A leucine ends the chain of this target, a DUF559 domain-containing protein from Pseudomonadota, so that a hydrophobic side chain and the free C-terminus share one residue. The binder was an antibody Fv, altered over successive trials. Every structure and every effect on binding described here came from computation, and none was measured.

Target sequence: MNQSTERARALRRHQTAAEATLWRVLRGRGLNGYKFRRQWPIDGFVADLACVEAGLVVEVDGATHGRPAEQRRDAERSAALARCGFEVLRVTNADVLRNLDGVRETILAAIERRVTL

Starting heavy and light chains: VH: QVQLQQSGAELVRPGTSVKMSCKAAGYTYDSNLIGWIKQRPGHGLEWIGDIIPVYGVTNYNEKFKVKATLTADTSSVTAYMQLSSLTSEDSAIYYCTRKYRRNLYYWGQGTLVTVSA VL: DIVMTQSPSSLAMSVGQKVTLSCKSSQSLLDENYGEDVLAWYQQKPGQSPKMLVYFASQRASGVPDRFIGSGSGTDFTLTISSVQAEDLADYFCQQNINNRMTFGAGTKLELK

Backbone model:
């Protein structure tokens, strides 16, 4: 297995683990009763986690961030989601795995700003 | 509270251009969609187009694609609409709207444009 | 474009009467991914901007009195004012945006009889 393929697999494992970790605290209305949906389709894109009531999408940081093509794709994705009434909040794999309480508070603050407008 | 503040009324001559503004007080235009609506007596409400200010992404009603130009200033969080080659048919009240969640909109107070020889 | 047809075009009512306004769309407004009809109702008084009364066909916007009741689905929608008050005399519009090409009904003018 070449080095590029192994790095890709390692990054997918970290992203999958982080998303699963975050889902465990969000599912079942676990964050102040707000309903989250996982792998939710919005205008041809698939959101990692979505709170439809708040119009909030939470995306767990992708391993390829920092390349120009990925940055352009992220902006196009965010624009399409905004057109549908969704704001995108990006959290890093590291923060989810190492500071889950801080991620929970960040998500809750984002929800509260939008539902109290 | 969030208010959309639109620029003041305009009295302009045929054949000229006018540029009006829409600014949100109390909230940034991060990913929100700003729409523009024309209202004339006897013609109802017509959607002109929209813009996502932070990304500069526009979507136009084809009827208005030549007449209207939508822009935004990300540093001042202000959306603009310029109407060109004005005629008496452009005399109307122009509203800006802000889509902040699915199917939820705030409306500005409107800008009256009067085109008079 | 999705054509929005409102009826009646005008209606004269006495205070306290029940008012029923109709809005029909040329295509279904149901967003099947969410199970919601993307239909809003607005009230507009002279010299004022439109005020949202109802979103998603039946959800009352914040601060809107309980007498305003949105109902219907698919292509047929109704705004009911269960007991009209003097301050309800206005124009009423329905609006769709299921396809990101927003369109409005022509409106119903509600007048005091």
């Amino acid at each position: 297995m070449n080095q590029s393929t192994e790095r890709a697999r390692a990054l997918r494992r970290h992203q999958t683990a982080a998303e699963a970790t975050l889902w465990r605290v969000l599912r079942g209305r676990g964050l102040n009763g707000y309903k989250f949906r996982r792998q939710w389709p919005i205008d041809g894109f698939v959101a990692d986690l979505a709170c439809v009531e708040a119009g909030l999408v939470v995306e767990v940081d992708g391993a390829t961030h920092g390349r120009p093509a990925e940055q352009r794709r992220d902006a196009e994705r965010s624009a399409a989601l905004a057109r549908c009434g969704f704001e995108v909040l990006r959290v890093t794999n590291a923060d989810v795995l190492r500071n889950l309480d801080g991620v929970r508070e960040t998500i809750l603050a984002a929800i509260e700003r939008r539902v109290t407008l | 509270q969030v208010q959309l503040q639109q620029s003041g009324a305009e009295l302009v001559r045929p054949g000229t251009s006018v540029k009006m503004s829409c600014k949100a007080a109390g909230y940034t235009y991060d990913s929100n969609l700003i729409g523009w609506i024309k209202q004339r007596p006897g013609h109802g409400l017509e959607w002109i187009g929209d813009i996502i200010p932070v990304y500069g992404v526009t979507n136009y009603n084809e009827k208005f694609k030549v007449k209207a130009t939508l822009t935004a200033d990300t540093s001042s969080v202000t959306a603009y609409m310029q109407l060109s080659s004005l005629t008496s048919e452009d005399s109307a009240i122009y509203y800006c709207t802000r889509k902040y969640r699915r199917n939820l909109y705030y409306w500005g107070q409107g800008t009256l444009v009067t085109v008079s020889a | 474009d999705i054509v929005m047809t409102q009826s009646p075009s005008s209606l004269a009512m006495s205070v306290g009467q029940k008012v029923t306004l109709s809005c029909k769309s040329s295509q279904s407004l149901l967003d099947e991914n969410y199970g919601e009809d993307v239909l809003a109702w607005y009230q507009q008084k002279p010299g004022q901007s439109p005020k949202m009364l109802v979103y998603f066909a039946s959800q009352r916007a914040s601060g809107v009195p309980d007498r305003f009741i949105g109902s219907g689905s698919g292509t047929d929608f109704t705004l009911t004012i269960s007991s009209v008050q003097a301050e309800d005399l206005a124009d009423y519009f329905c609006q769709q945006n299921i396809n990101n090409r927003m369109t409005f009904g022509a409106g119903t003018k509600l007048e005091l009889k």

Numbering runs sequentially along each chain and follows no antibody scheme. Binder residues are marked heavy or light. Each trial was made on, and compared with, the best design so far, called the template. The first template was the starting Fv, which had no reliable placement on the target.

Trial 1 made the change heavy R102L, in CDR-H3, and ranked higher. The Fv now took a defined position, with the leucine resting against target C84 and G85, where a helix gives way to a loop. A cysteine and a glycine offer no partner for a positive charge, so a compact nonpolar side chain probably suited the spot better than arginine. This design became the template.

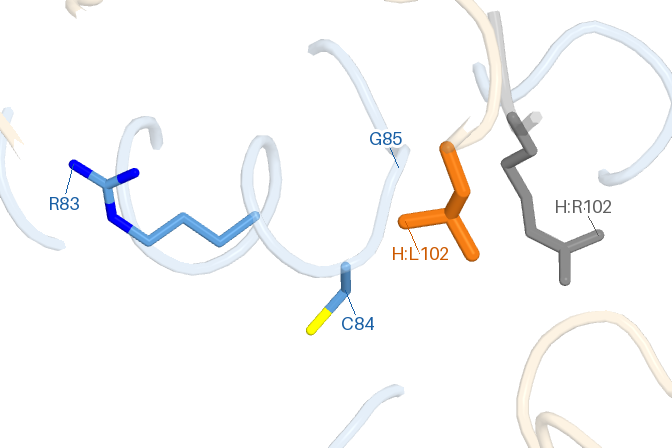
Heavy R102L beside target R83, C84 and G85, with the old binder laid onto the new pose; in the close-ups, old side chains are gray, new ones orange and target residues blue. Here and below, any dashes link polar atoms that lie close in one sampled model; the text goes by what most predictions agree on, which may be fewer bonds.

Trial 2 paired heavy S31P in CDR-H1 with heavy R101G in CDR-H3 and was predicted to destabilize the complex. Heavy S31 had only grazed target A82, E87 and V88, whereas heavy R101 had hydrogen-bonded to the backbone of target E53 and lain against A54 and G55. After the changes, the Fv could not be placed reliably. Losing the long side chain was a plausible cause, though proline could also have distorted its loop. Both changes were dropped.

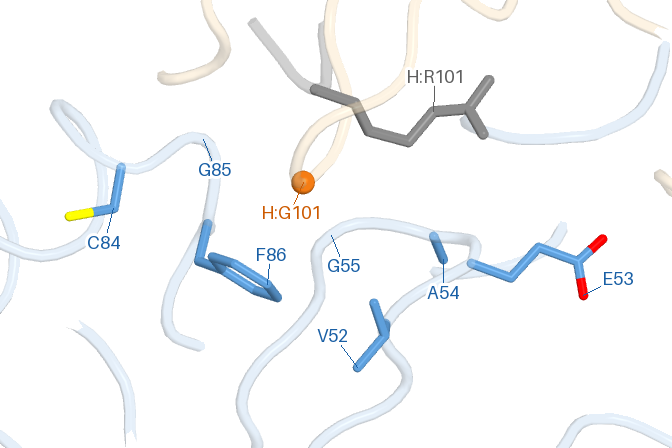
Heavy R101G near target E53, A54 and G55.

In trial 3, heavy L102A and heavy Y105G together ranked far lower. The leucine had covered target C84 and G85, and the tyrosine had leaned on the terminal target L117. With both cut back, no dependable pose remained. Stripping hydrophobic surface from two places in CDR-H3 probably cost too much packing, although neither share could be separated. The template stayed as it was.

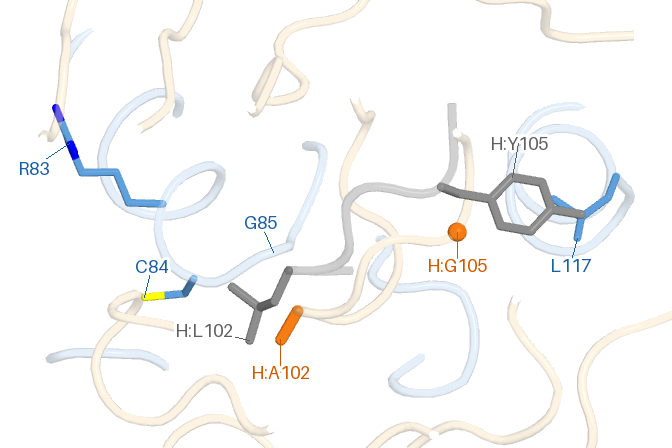
Heavy L102A and Y105G with target C84, G85 and L117.

Heavy Y29S, the sole change in trial 4, was predicted to boost binding. The CDR-H1 tyrosine had made no lasting contact, but the serine settled against target E87, a strand residue. Heavy S31 also came to rest on E87, and an unfavorable approach between heavy D30 and that glutamate disappeared. The smaller side chain may have let the loop fit more comfortably around the acid. The serine was carried forward.

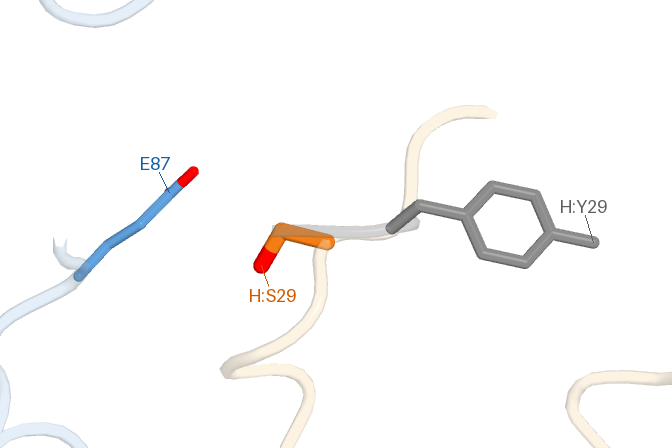
Heavy Y29S next to target E87.

Trial 5 combined heavy V57F, heavy N103T and light N33L, and it ranked lower. In CDR-H2, the valine had touched only target A79, while the phenylalanine spread over A75, E76 and A79 and its backbone hydrogen-bonded to target R83. Heavy position 103 stayed clear of the target with either residue. In CDR-L1, the asparagine had met target I42 and F86 and bonded to the backbone of D43, but the leucine retained only I42. Light Y34 gained a bond to the backbone of target C84. These mixed gains and losses singled out no cause, and none of the changes was kept.

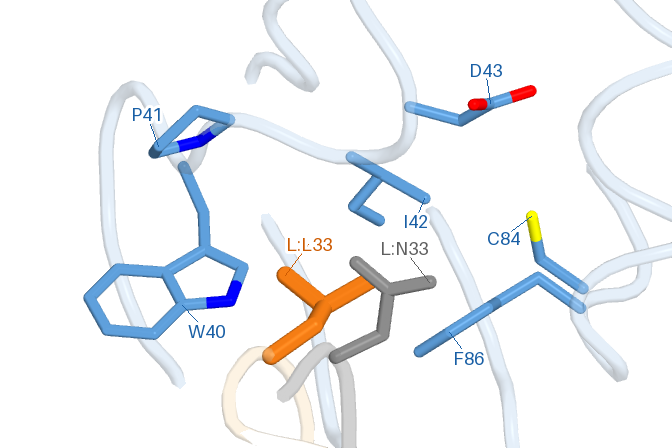
Light N33L among target I42, D43 and F86.

Trial 6 tested heavy Y100R alone, which was predicted to be harmful. This CDR-H3 tyrosine had hydrogen-bonded to the backbone of target R113 and R114 and packed against R114 and L117. With arginine, the pose became uncertain. In this template the ring apparently helped hold the target's tail, and a positive charge beside the target's arginines may have been a poor substitute. The tyrosine stayed.

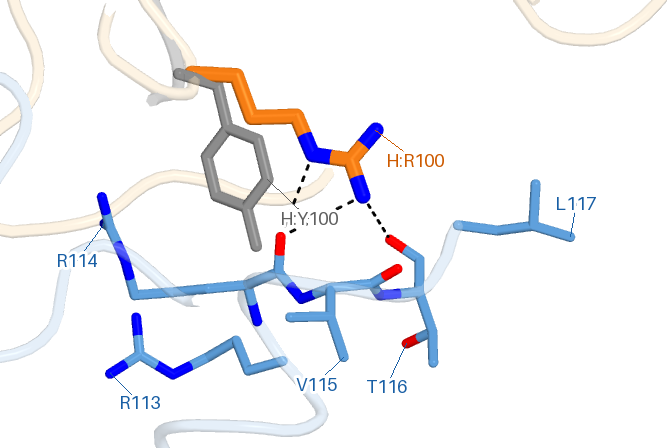
Heavy Y100R beside the target's tail, R113 to L117.

Trial 7 brought together heavy P53V, heavy Y100R and light N33L, and the set was predicted to stabilize the complex. Heavy position 53, in CDR-H2, had no lasting contact before or after. Heavy R100 merely brushed target G85 and L117, giving up the tyrosine's hydrogen bonds. Light L33 lost the bond to target D43 but lay against both I42 and F86, a natural setting for leucine.

Elsewhere, the backbone of heavy S31 bonded to target E87 and heavy D30 moved against that glutamate despite their like charges, while CDR-H2 lost some packing on target A75 and A79. Removing the proline may have let the loops shift, but no change was isolated. All three entered the template. Set beside trial 6, the result showed that a change's effect could depend on its companions.

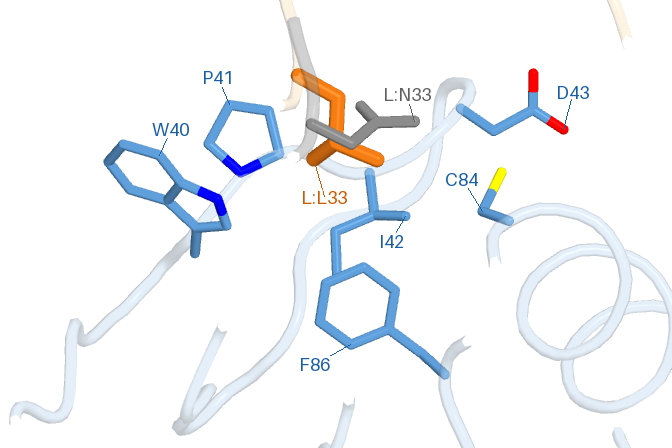
Light N33L with target I42, D43 and F86.

Heavy V57F, heavy N103T and light G35Q made up trial 8, which was predicted to diminish binding sharply. The valine had scarcely reached target R83, whereas the phenylalanine again covered A75, E76 and A79, with a backbone bond to R83. Neither heavy position 103 nor light position 35, in CDR-L1, held a contact before or after. Nearby, heavy R100 gained a bond to the backbone of target R113, heavy R101 lost its packing on target V115, and heavy L102 traded target V52 for C84. The contacts did not explain so large a drop. Heavy N103T had also been in trial 5, which made it a suspect without settling the matter. The set was discarded.

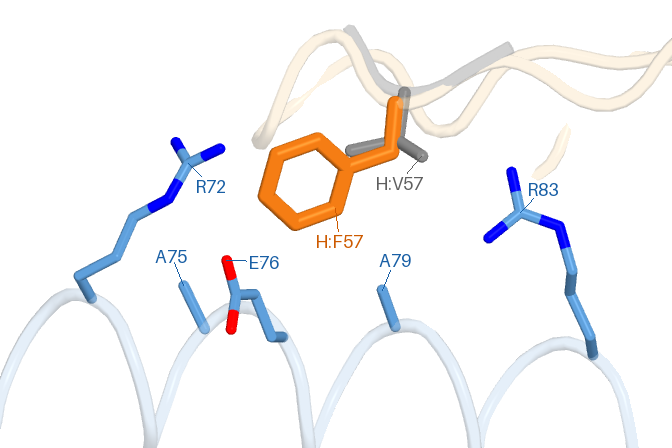
Heavy V57F over target A75, E76, A79 and R83.

Trial 9 introduced heavy S31A, heavy Y55D, heavy L102F and light S62T, and ranked much lower. In the template, heavy S31 had bonded to target E87 through both side chain and backbone, heavy Y55 in CDR-H2 had lain on target S78 and A79, and heavy L102 had touched target V52. Light S62, in CDR-L2, had been free of the target. The variant had no trustworthy pose. A missing hydroxyl, a charge on a largely nonpolar helix face or an oversized ring could each have contributed. The template was retained.

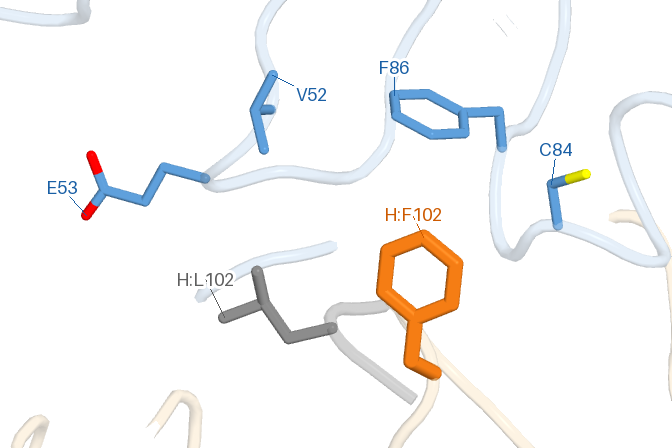
Heavy L102F near target V52, E53, C84 and F86.

Trial 10, heavy D30T with heavy R100Y, was predicted to destabilize the complex greatly. Heavy D30 had sat close to the like-charged target E87 but had also formed a salt bridge with target R114, and heavy R100 had made only glancing contact with target G85 and L117. The Fv lost its defined position. Since tyrosine had served at heavy position 100 earlier, the lost salt bridge was a reasonable suspect, though the altered loops may no longer have suited the ring. Neither change was adopted.

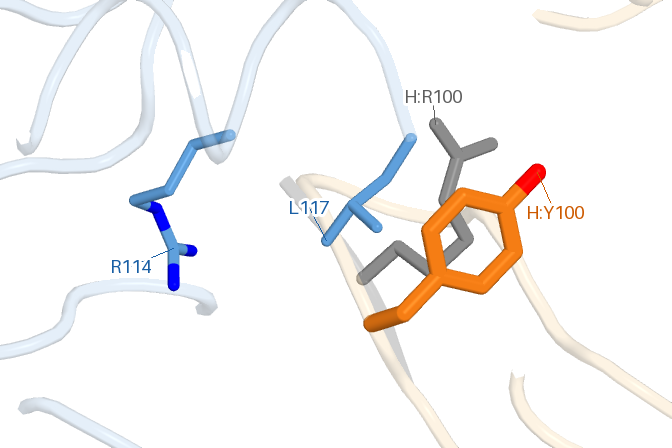
Heavy R100Y with target R114 and L117.

The conservative change heavy L104I, in trial 11, ranked lower. Neither side chain at this CDR-H3 position engaged the target. However, light Y34 lost its packing on target V52 and heavy R100 drew near the like-charged target R114, while heavy Y55 gained target A75. Isoleucine branches closer to the backbone and may have reshaped the loop, so any effect was probably indirect. Leucine remained.

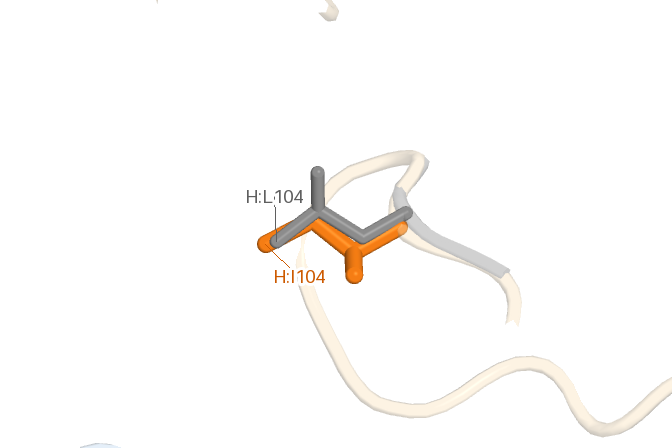
Heavy L104I, with no target residue close enough to be drawn.

Trial 12 joined heavy V57F, heavy K99Q, light S62Q and light N100S, a combination predicted to be helpful. The phenylalanine once more lay across target A75, E76 and A79 and bonded through its backbone to R83. Other contacts with that arginine faded: heavy K99 in CDR-H3 had packed on it and bonded to its backbone, whereas the glutamine made no lasting contact, and light position 100 in CDR-L3 went from packing on it to barely reaching it.

Light Q62, unlike the serine, met target T116 and formed a backbone-to-backbone hydrogen bond with L117. Heavy R100 bonded to the backbone of target R113, though it also neared the charge of R114. The new hold on the tail, the wider helix coverage and the removal of a positive charge beside target R83 could all have helped. All four changes were carried forward.

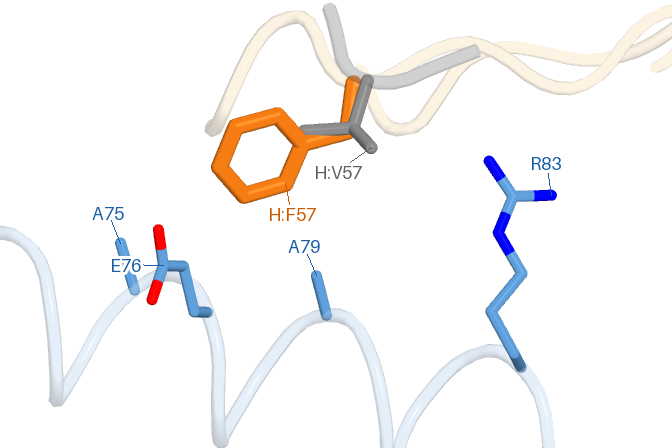
Heavy V57F against target A75, E76, A79 and R83.

In trial 13, heavy R101K and light L33I were together predicted to boost binding. The lysine preserved the arginine's hydrogen bonds to the backbone of target E53, R114 and V115 and its packing on A54, G55 and L117, losing only the packing on V115. The isoleucine kept target I42 and F86 but let go of C84. Light Y55, in the framework, gained a bond to the backbone of target L117. Backbone carbonyls can accept hydrogen bonds from either basic side chain, and the slimmer lysine may have let the tail settle closer, though the credit could not be divided. Both joined the template.

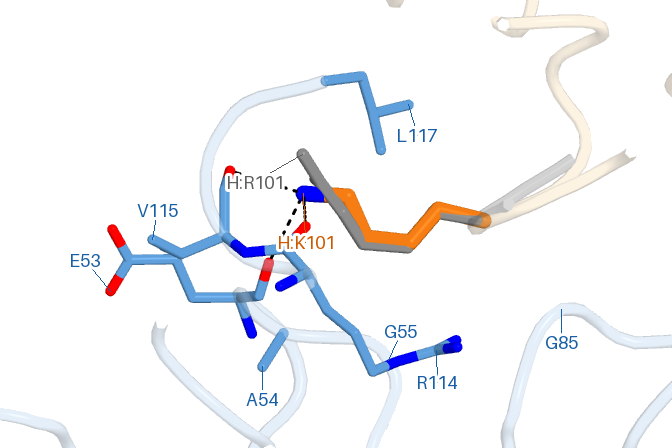
Heavy R101K among target E53, A54, G55, R114, V115 and L117.

Trial 14 made the single change heavy F57L and ranked lower. The ring's packing on target A75, E76 and A79 vanished, leaving the leucine with just a backbone bond to R83. Heavy S31 also lost its hydrogen bonds to target E87. A broad ring seemed to cover this helix face better than an aliphatic side chain, although trials 5 and 8 had shown that it could not carry a design alone. Phenylalanine was kept.

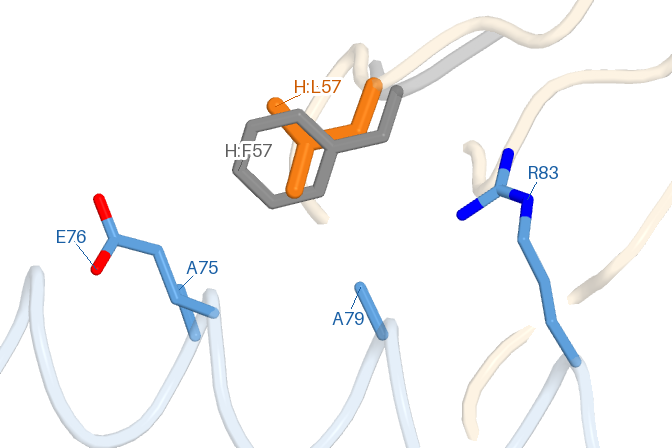
Heavy F57L beside target A75, E76, A79 and R83.

The best design overall came from trial 13. It ranked far higher than the start and had a confidently predicted interface. It carried heavy Y29S, P53V, V57F, K99Q, Y100R, R101K and R102L, along with light N33I (by way of leucine), S62Q and N100S.

Final heavy and light chains: VH: QVQLQQSGAELVRPGTSVKMSCKAAGYTSDSNLIGWIKQRPGHGLEWIGDIIVVYGFTNYNEKFKVKATLTADTSSVTAYMQLSSLTSEDSAIYYCTRQRKLNLYYWGQGTLVTVSA VL: DIVMTQSPSSLAMSVGQKVTLSCKSSQSLLDEIYGEDVLAWYQQKPGQSPKMLVYFASQRAQGVPDRFIGSGSGTDFTLTISSVQAEDLADYFCQQNINSRMTFGAGTKLELK

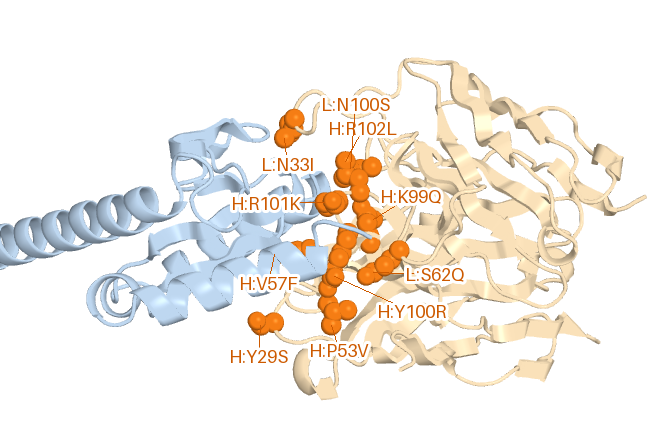
The whole final complex, with the target pale blue, the binder pale orange and side chains that differ from the start as orange spheres.

For this target, the predictions favored nonpolar cover over its helix and adjoining loop, plus hydrogen bonds to its exposed backbone. Single changes supported leucine at heavy 102, on target C84 and G85, phenylalanine at heavy 57, on target A75, E76 and A79, and a small serine at heavy 29. The remaining preferences rested on grouped changes and modelled contacts. Heavy I52 and Y55 extended the cover on the helix, light I33 met target I42 and F86, and light Y34 lay over target V52, G55, G85 and F86. Heavy S31 supplied a hydroxyl for target E87, and a long basic side chain at heavy 101 linked the backbone of target E53 to the tail. The terminal target L117 drew packing or hydrogen bonds from heavy R100, K101 and N103 and from light M52, Y55 and Q62.

The predictions disfavored arginine at heavy 102, leucine at heavy 57 and isoleucine at heavy 104. They also went against sets that cut CDR-H3 side chains down to glycine or alanine, replaced heavy D30, S31 or Y55, or included heavy N103T. At heavy 100, arginine was favored only alongside other changes, so that position was best judged together with the loops around it.